Mutations of a minibinder against a bacterial restriction endonuclease subunit S

The target was a bacterial restriction endonuclease subunit S, possibly a single domain of it, with the sequence: MLIQKFTTLFKDVTRQGTKIPKEEYLTHGKNIIIDQGQDIIAGYTNCEDGIFKKIPAIVFGDHTRIIKYVDTPFFLGADGVKVLKCTDKNANYRYLYYALKNAHIPNTGYNRHFKWLKEITINYPDKNKQNDIVNILDKLEYI

The starting design was a 63-residue minibinder: MSRFIELVRRELYRLLPENDPAETERRLEGFLERLRRLAPDDITDEEFERFKERLRAEVAALR

The two are predicted to dock like this:
Amino acid sequence: MLIQKFTTLFKDVTRQGTKIPKEEYLTHGKNIIIDQGQDIIAGYTNCEDGIFKKIPAIVFGDHTRIIKYVDTPFFLGADGVKVLKCTDKNANYRYLYYALKNAHIPNTGYNRHFKWLKEITINYPDKNKQNDIVNILDKLEYI
Amino acid sequence: MSRFIELVRRELYRLLPENDPAETERRLEGFLERLRRLAPDDITDEEFERFKERLRAEVAALR
């Protein structure tokens, strides 16, 4: 089993995205907003400038510890969002999603948790193994 | 149901990287023995047995 540090595999690219204030979220619109809440899509905006296009990406909720896999260009919620890209261009992002979902991050209440995420290690097998694992994990809802 | 599937995903994520097929099978069978108690109350014994068999088949195909 290959073990990698979070900081070896991921870059925080949050600055490349554009934040939308919560009071500006629409119930429908041209572009999606991803925040740290439970719903995959927090709301919509008709803003076009500054959309984050480097998809797929992983979104981490700094206060909520929620992990999201996003494969549509998106805007960021105003608070607590971290956008992550992998340093390995060949990574399977569904695998990375499952790896981060499996991580144990201590719940320290209403606090920022990204510092703890940066401390974890990740099982990081080769691409073929990543694909095989994802094929099973993605299927579980249908079997 | 979604909590059940997430529990199964977490356990499979942990066991599937194992390279030894015999150890993988042993860990899978141990997990499946414990799993019935965690399954939704409305799943029948027959449905649960079918879920286990399909899961065994998927894991076996990784060899």

All structures and effects on binding described here were predicted by a model, and are at best plausible estimates that no experiment has checked.

The first step combined Leu16→Val with Leu55→Gln and ranked far worse than the starting design. Leu16, in the binder's first helix, had rested against the target's Ile133 and Ile136, while Leu55, in the third helix, had met its Ile143. The variant could not be placed reliably on the target, perhaps because a shorter side chain and a polar one covered these hydrophobic residues poorly.

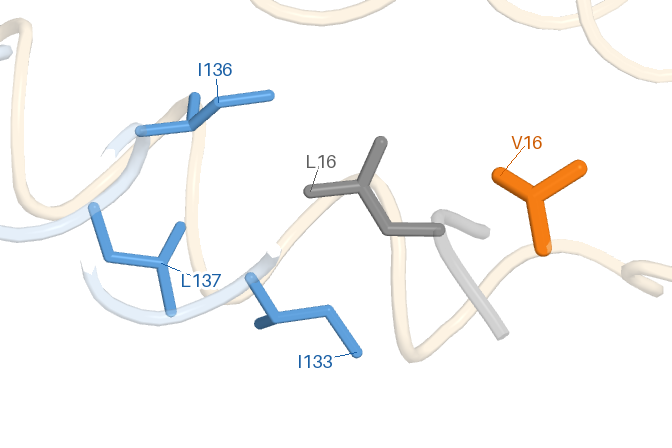
Leu16→Val, laid onto the earlier pose near Ile133, Ile136 and Leu137, with the old side chain gray, the new one orange and target residues blue. In every panel, a dashed line is a polar contact in that particular model; only those that persist from model to model count as bonds in the text.

With Val8→Phe and Tyr13→Phe, the modelled interface deteriorated sharply and no dependable binding position emerged. Both sites lay in the first helix, Val8 against the target's Leu140 and Tyr13 among its Tyr95, Tyr98, Ala99 and Asn102. Replacing valine with a bulky ring was the more drastic change and may have caused crowding.

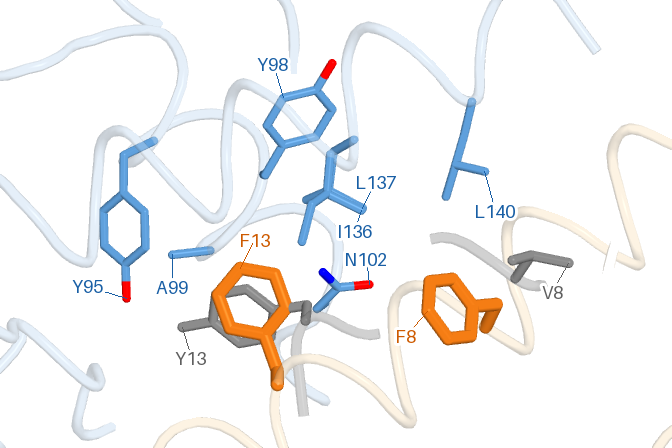
Tyr13→Phe and Val8→Phe, with target residues including Tyr95, Tyr98 and Leu140.

Glu6→Asp together with Phe51→Val gave a poorer predicted binder. The shorter Asp6 gave up a marginal contact with the target's Lys101, while Val51, in the third helix, still reached its Ile143. The binder's Tyr13 lost the target's Tyr98, although new hydrogen bonds formed to its Asn123 and Lys129. Valine may have offered too little hydrophobic surface in place of the ring.

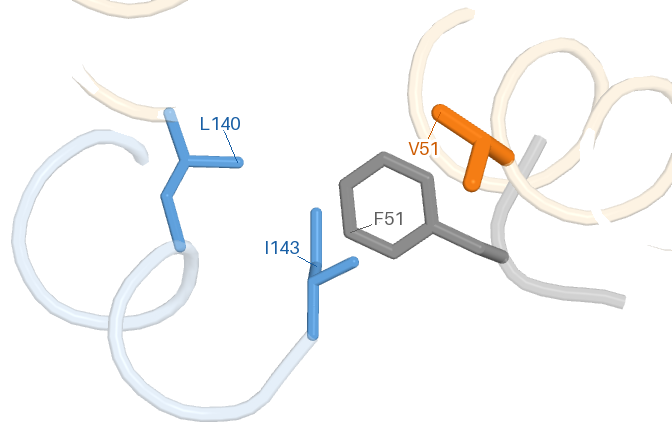
Phe51→Val beside the target's Leu140 and Ile143.

The next step, Tyr13→Phe with Asn19→Gly, left the ranking essentially unchanged, and the starting design was retained. Phe13 kept the tyrosine's partners and added the target's Ile133 and Leu137, while the binder's Arg14 lost its hydrogen bond to the target's Asn102. Loop position 19 made no lasting contact in either form. The tyrosine hydroxyl thus seemed dispensable, pointing to Val8→Phe as the likelier problem in the second step.

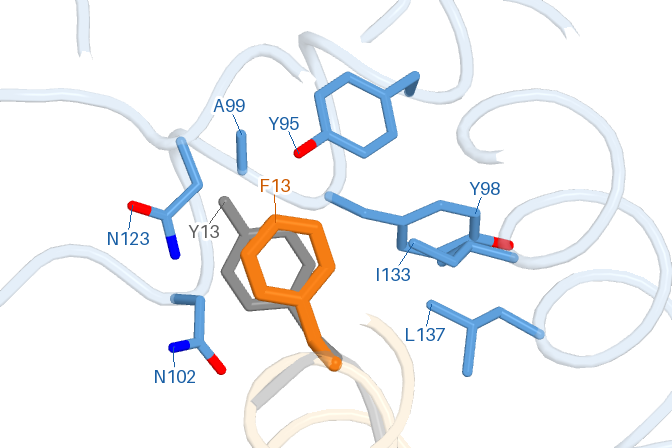
Tyr13→Phe among target residues including Tyr95, Tyr98, Ile133 and Leu137.

Arg9→Ile and Arg10→Ala, both in the first helix, were together expected to reduce affinity. Arg9 had lain along the target's Tyr98, Leu137 and Leu140, with a hydrogen bond to the Leu137 backbone and a salt bridge to Glu141. Isoleucine preserved only the nonpolar contacts, and position 10 remained peripheral. The binder's Val8 and Leu12 also came away from Leu140, and its Tyr13 from Tyr98, so the loss may have reflected a looser fit of the whole helix.

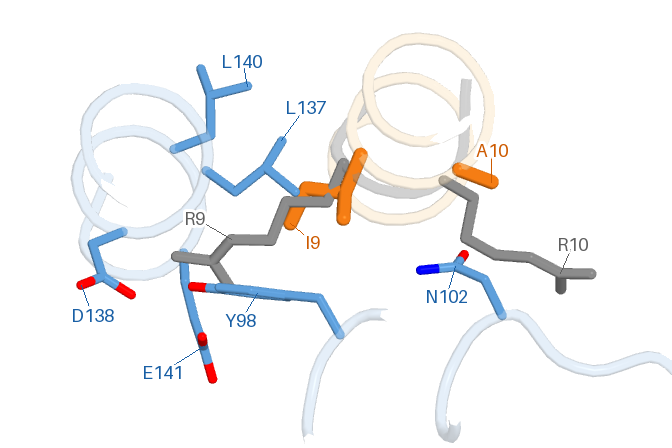
Arg9→Ile and Arg10→Ala, with the target's Tyr98, Asn102, Leu137 and Glu141 among the residues drawn.

Pairing Val8→Thr with Leu12→Phe produced a much poorer predicted binder, whose placement was uncertain. Val8 and Leu12, a helical turn apart, had both touched the target's Leu140, and Leu12 also its Leu137. Either a hydroxyl or a rigid ring could have disturbed this close aliphatic fit.

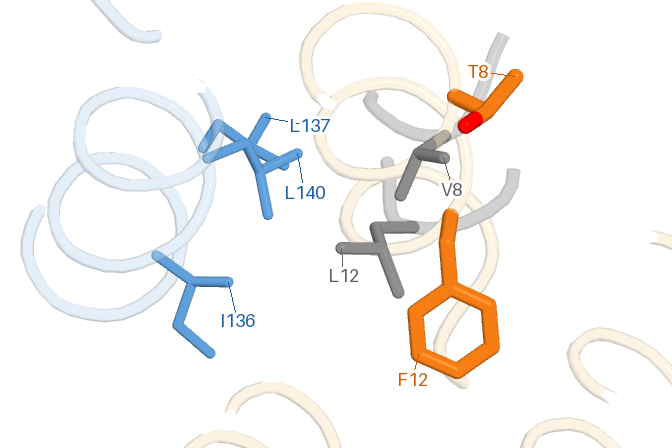
Leu12→Phe and Val8→Thr, laid onto the earlier pose beside the target's Ile136, Leu137 and Leu140.

The variant carrying Arg9→Ile and Leu55→Phe ranked far below the best design so far, and the model settled on no clear complex. Ile9 had already allowed a complex in another pairing, so suspicion fell on position 55, where a ring may have fitted poorly beside the target's Ile143 or within the binder itself.

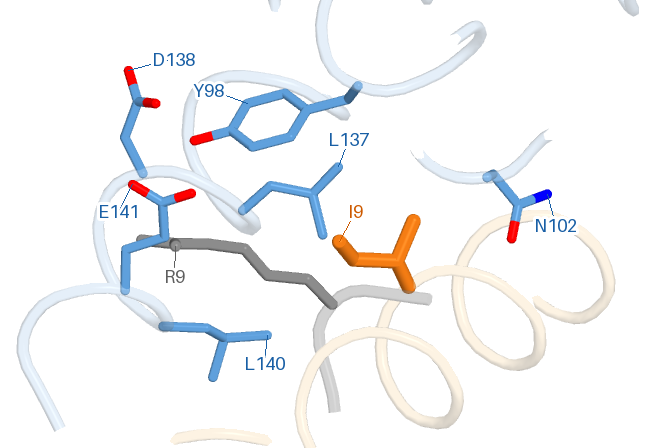
Arg9→Ile near target residues including Tyr98, Leu137, Leu140 and Glu141.

When Leu12→Phe was joined by Arg14→Ile, the modelled interface deteriorated severely, leaving no trustworthy arrangement to inspect. Isoleucine could not have supplied the side-chain hydrogen bond from Arg14, in the first helix, to the target's Asn102. That bond had been lost harmlessly in the fourth step, however, making the recurring Phe12 a plausible cause.

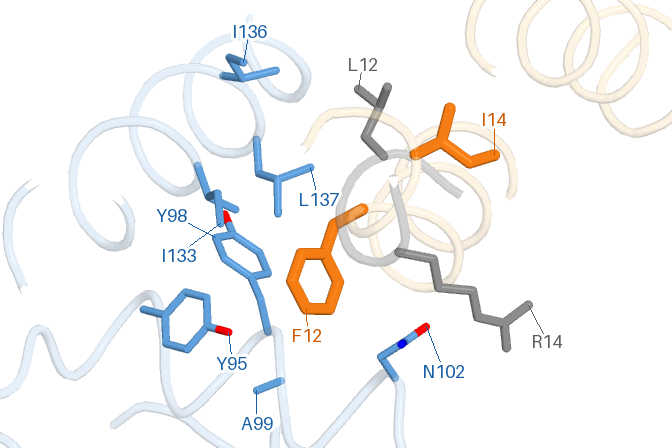
Leu12→Phe and Arg14→Ile, with target residues including Asn102, Ile136 and Leu137.

A large drop in predicted affinity followed Arg14→Glu and Val59→Asn, and the binder's position became indeterminate. The former reversed a charge beside the target's Asn102. The latter put a polar group in the third helix, where valine had only grazed the target's Ile136, so an effect on the binder's own fold was also conceivable.

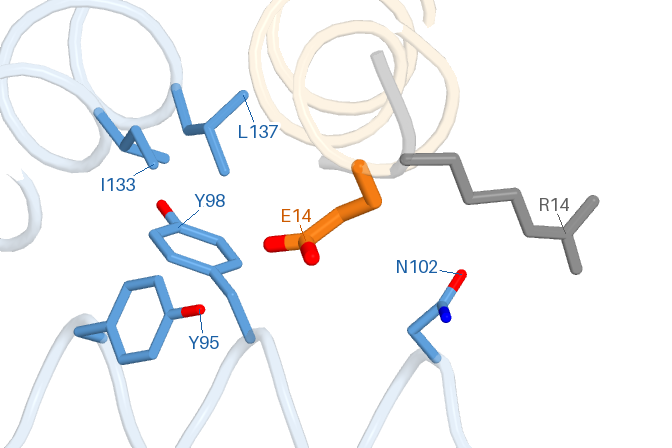
Arg14→Glu, laid onto the earlier pose near target residues including Tyr98 and Asn102.

Ile5→Tyr with Glu58→Ile ranked worse than the best design so far. Tyr5, in the first helix, kept the contacts with the target's Leu140 and Glu141. In the third helix, Ile58 exchanged a salt bridge to the target's Lys139 for nonpolar contact with Ile136 and Ile143. The contacts did not show which mutation was responsible.

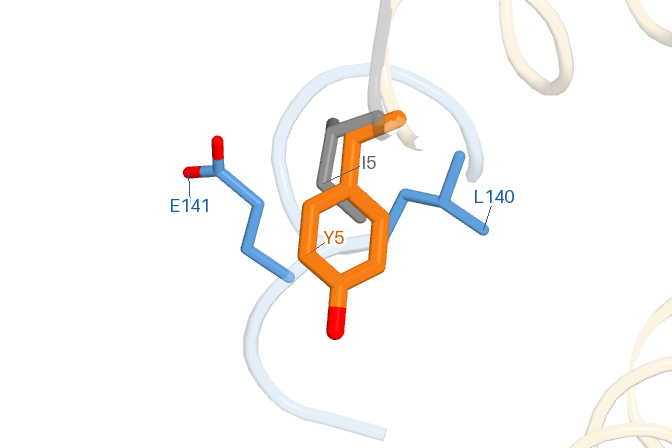
Ile5→Tyr beside the target's Leu140 and Glu141.

Arg9→Lys and Leu16→Ser yielded a far poorer predicted binder with no well-defined place on the target. Lysine retained the charge of Arg9, but serine removed most of the hydrophobic side chain that had covered the target's Ile133 and Ile136. As in the first step, shortening Leu16 was a likely contributor.

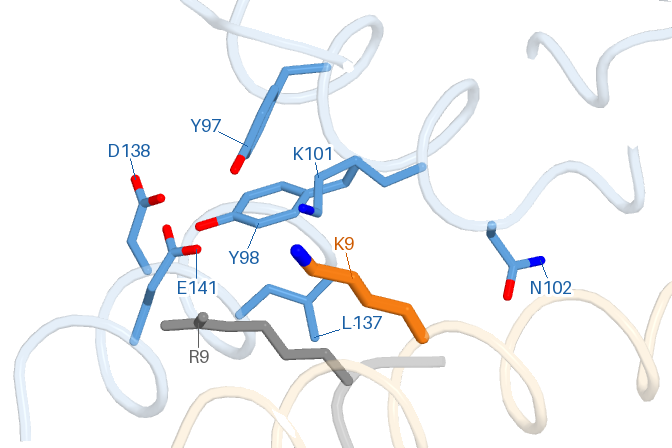
Arg9→Lys with target residues including Tyr98, Leu137 and Glu141.

The modelled interface deteriorated with Arg10→Gln and Phe51→Leu. Gln10 only brushed the target's Asn102, as arginine had, and Leu51 still met its Ile143. Some contacts were even gained elsewhere, so the contacts did not explain the decline, though the Phe51 ring had again been removed.

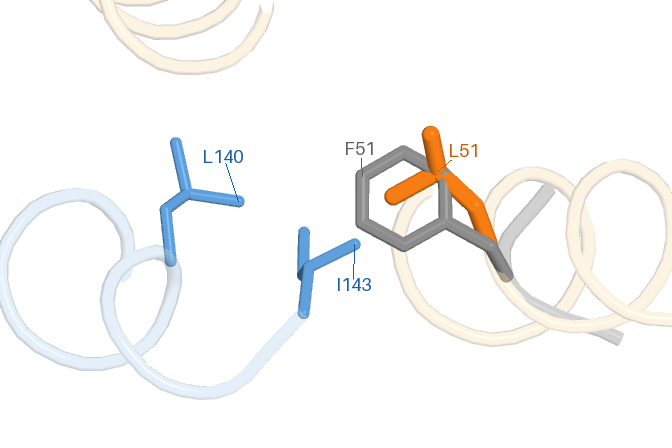
Phe51→Leu beside the target's Leu140 and Ile143.

Pro17→Ile with Asn19→Asp was expected to enhance affinity, and this variant became the best design so far. At the end of the first helix, Ile17 kept proline's contact with the target's Met1 and traded its Ile133 for Asn123 and Pro125. In the adjoining loop, Asp19 formed a hydrogen bond to the target's Met1 backbone and a salt bridge to its Lys129, where asparagine had made no stable contact. The binder's Glu18 also bonded to Lys129 through its backbone, and its Tyr13 reached Ile133 and Leu137. Together the mutations appeared to secure this end of the helix.

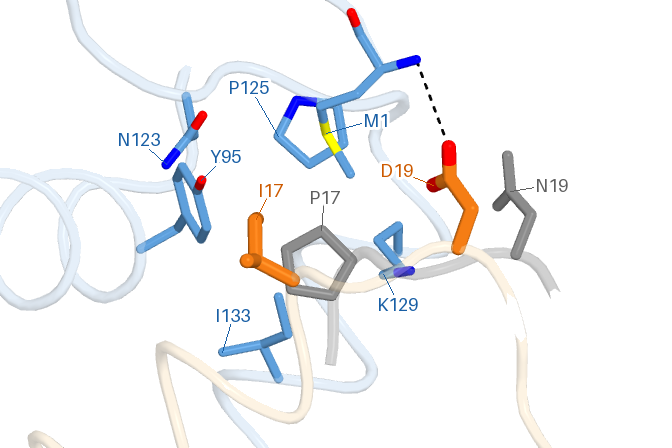
Pro17→Ile and Asn19→Asp, with target residues including Met1, Asn123, Pro125 and Lys129.

Added to this new design, Glu18→Arg and Phe51→Ala ranked worse. Arg18 kept the hydrogen bond to the target's Lys129, which needed only the backbone. Ala51 still touched the target's Ile143 but lost Leu140, which the ring had reached in this design. The binder's Arg9 also sat near the like-charged Arg94 of the target. As with valine and leucine, a smaller residue 51 accompanied a decline, suggesting that the ring's bulk mattered.

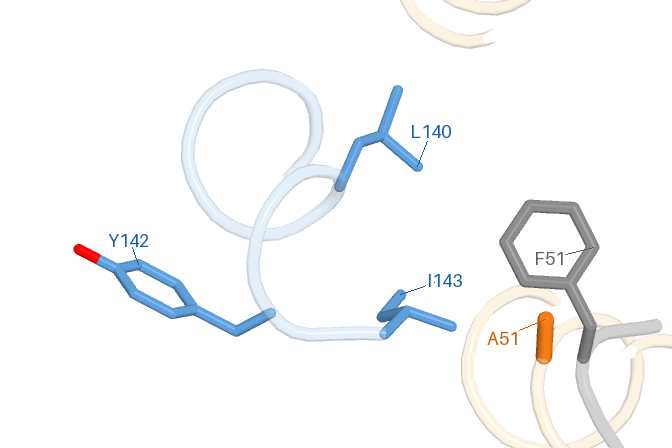
Phe51→Ala beside the target's Leu140, Tyr142 and Ile143.

With Thr24→Ile and Phe48→Leu, the modelled interface improved, and both mutations were carried forward. Ile24, in the second helix, made only glancing contact with the target's Lys129, and position 48, in the third, had no persistent target contact before or after. The binder's Asp19 actually lost its salt bridge to Lys129. Direct contacts did not account for the gain, which may have arisen within the binder's helical bundle.

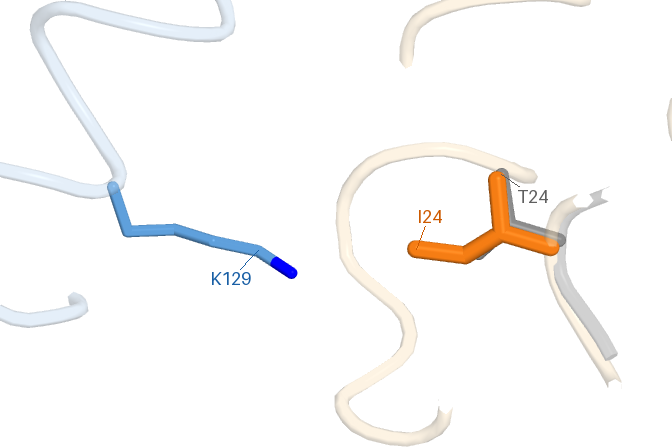
Thr24→Ile near the target's Lys129.

Arg9→Ile with Ile17→Gln made little difference to predicted affinity and was not adopted. Ile9 kept the contacts with the target's Tyr98, Leu137 and Leu140 but could not form arginine's hydrogen bonds to the Leu137 and Leu140 backbones. Gln17 gave up the target's Pro125 and gained a hydrogen bond to its Tyr95. Either the effects offset each other, or nonpolar contact at position 9 sufficed in this background.

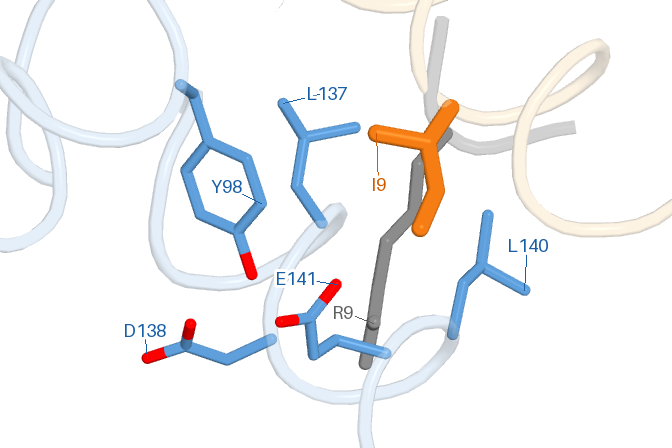
Arg9→Ile with target residues including Tyr98, Leu137 and Leu140.

Arg10→Asn and Glu58→Tyr ranked about level with the best design so far, which was kept. Asn10 formed a hydrogen bond to the target's Asn102. Tyr58 lost the salt bridge to the target's Lys139 but still lay against that residue and Ile136, and reached Leu140 as the binder's Leu55 lost it. The salt bridge therefore seemed replaceable, at least in this pairing.

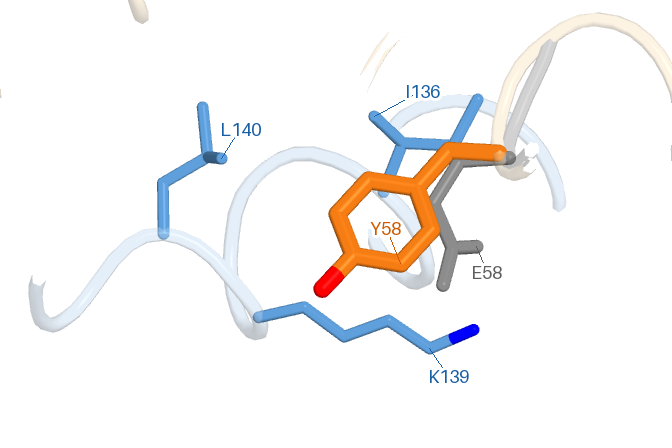
Glu58→Tyr beside the target's Ile136, Lys139 and Leu140.

The best design overall carried Pro17→Ile, Asn19→Asp, Thr24→Ile and Phe48→Leu. It ranked far better than the start and had a confidently predicted interface.

Its sequence was: MSRFIELVRRELYRLLIEDDPAEIERRLEGFLERLRRLAPDDITDEELERFKERLRAEVAALR

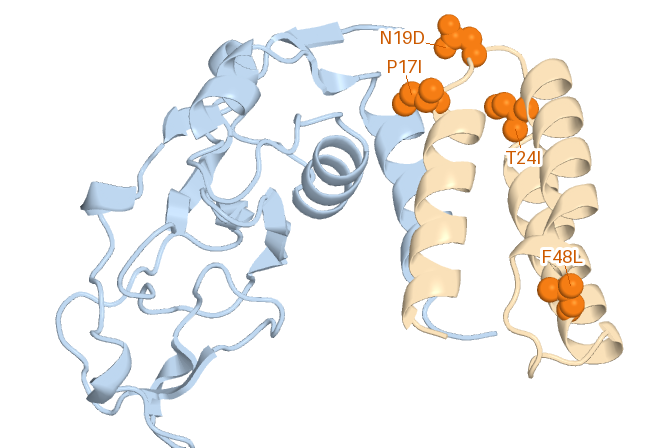
The final complex, with the target pale blue, the binder pale orange and the side chains that differ from the start as orange spheres.

The predictions favored a binder whose first and third helices covered the target's hydrophobic Ile133, Ile136, Leu137, Leu140 and Ile143. Aliphatic residues suited binder positions 5, 8, 12, 16 and 55, with a large ring at 51 and an aromatic residue at 13 against the target's Tyr95 and Tyr98. Arg9 supplied both packing and backbone hydrogen bonds, although isoleucine was tolerated in one setting. The favored design also had Ile17 and Asp19 beside the target's Met1, and Ile24 and Leu48 largely away from the interface, while positions 10, 17 and 58 allowed some variation.

Because mutations always came in pairs, individual effects remained inferences. Within that limit, the predictions argued against rings at binder positions 8, 12 and 55, polar residues at 8, 55 and 59, replacing Arg14, and shrinking Leu16 or Phe51.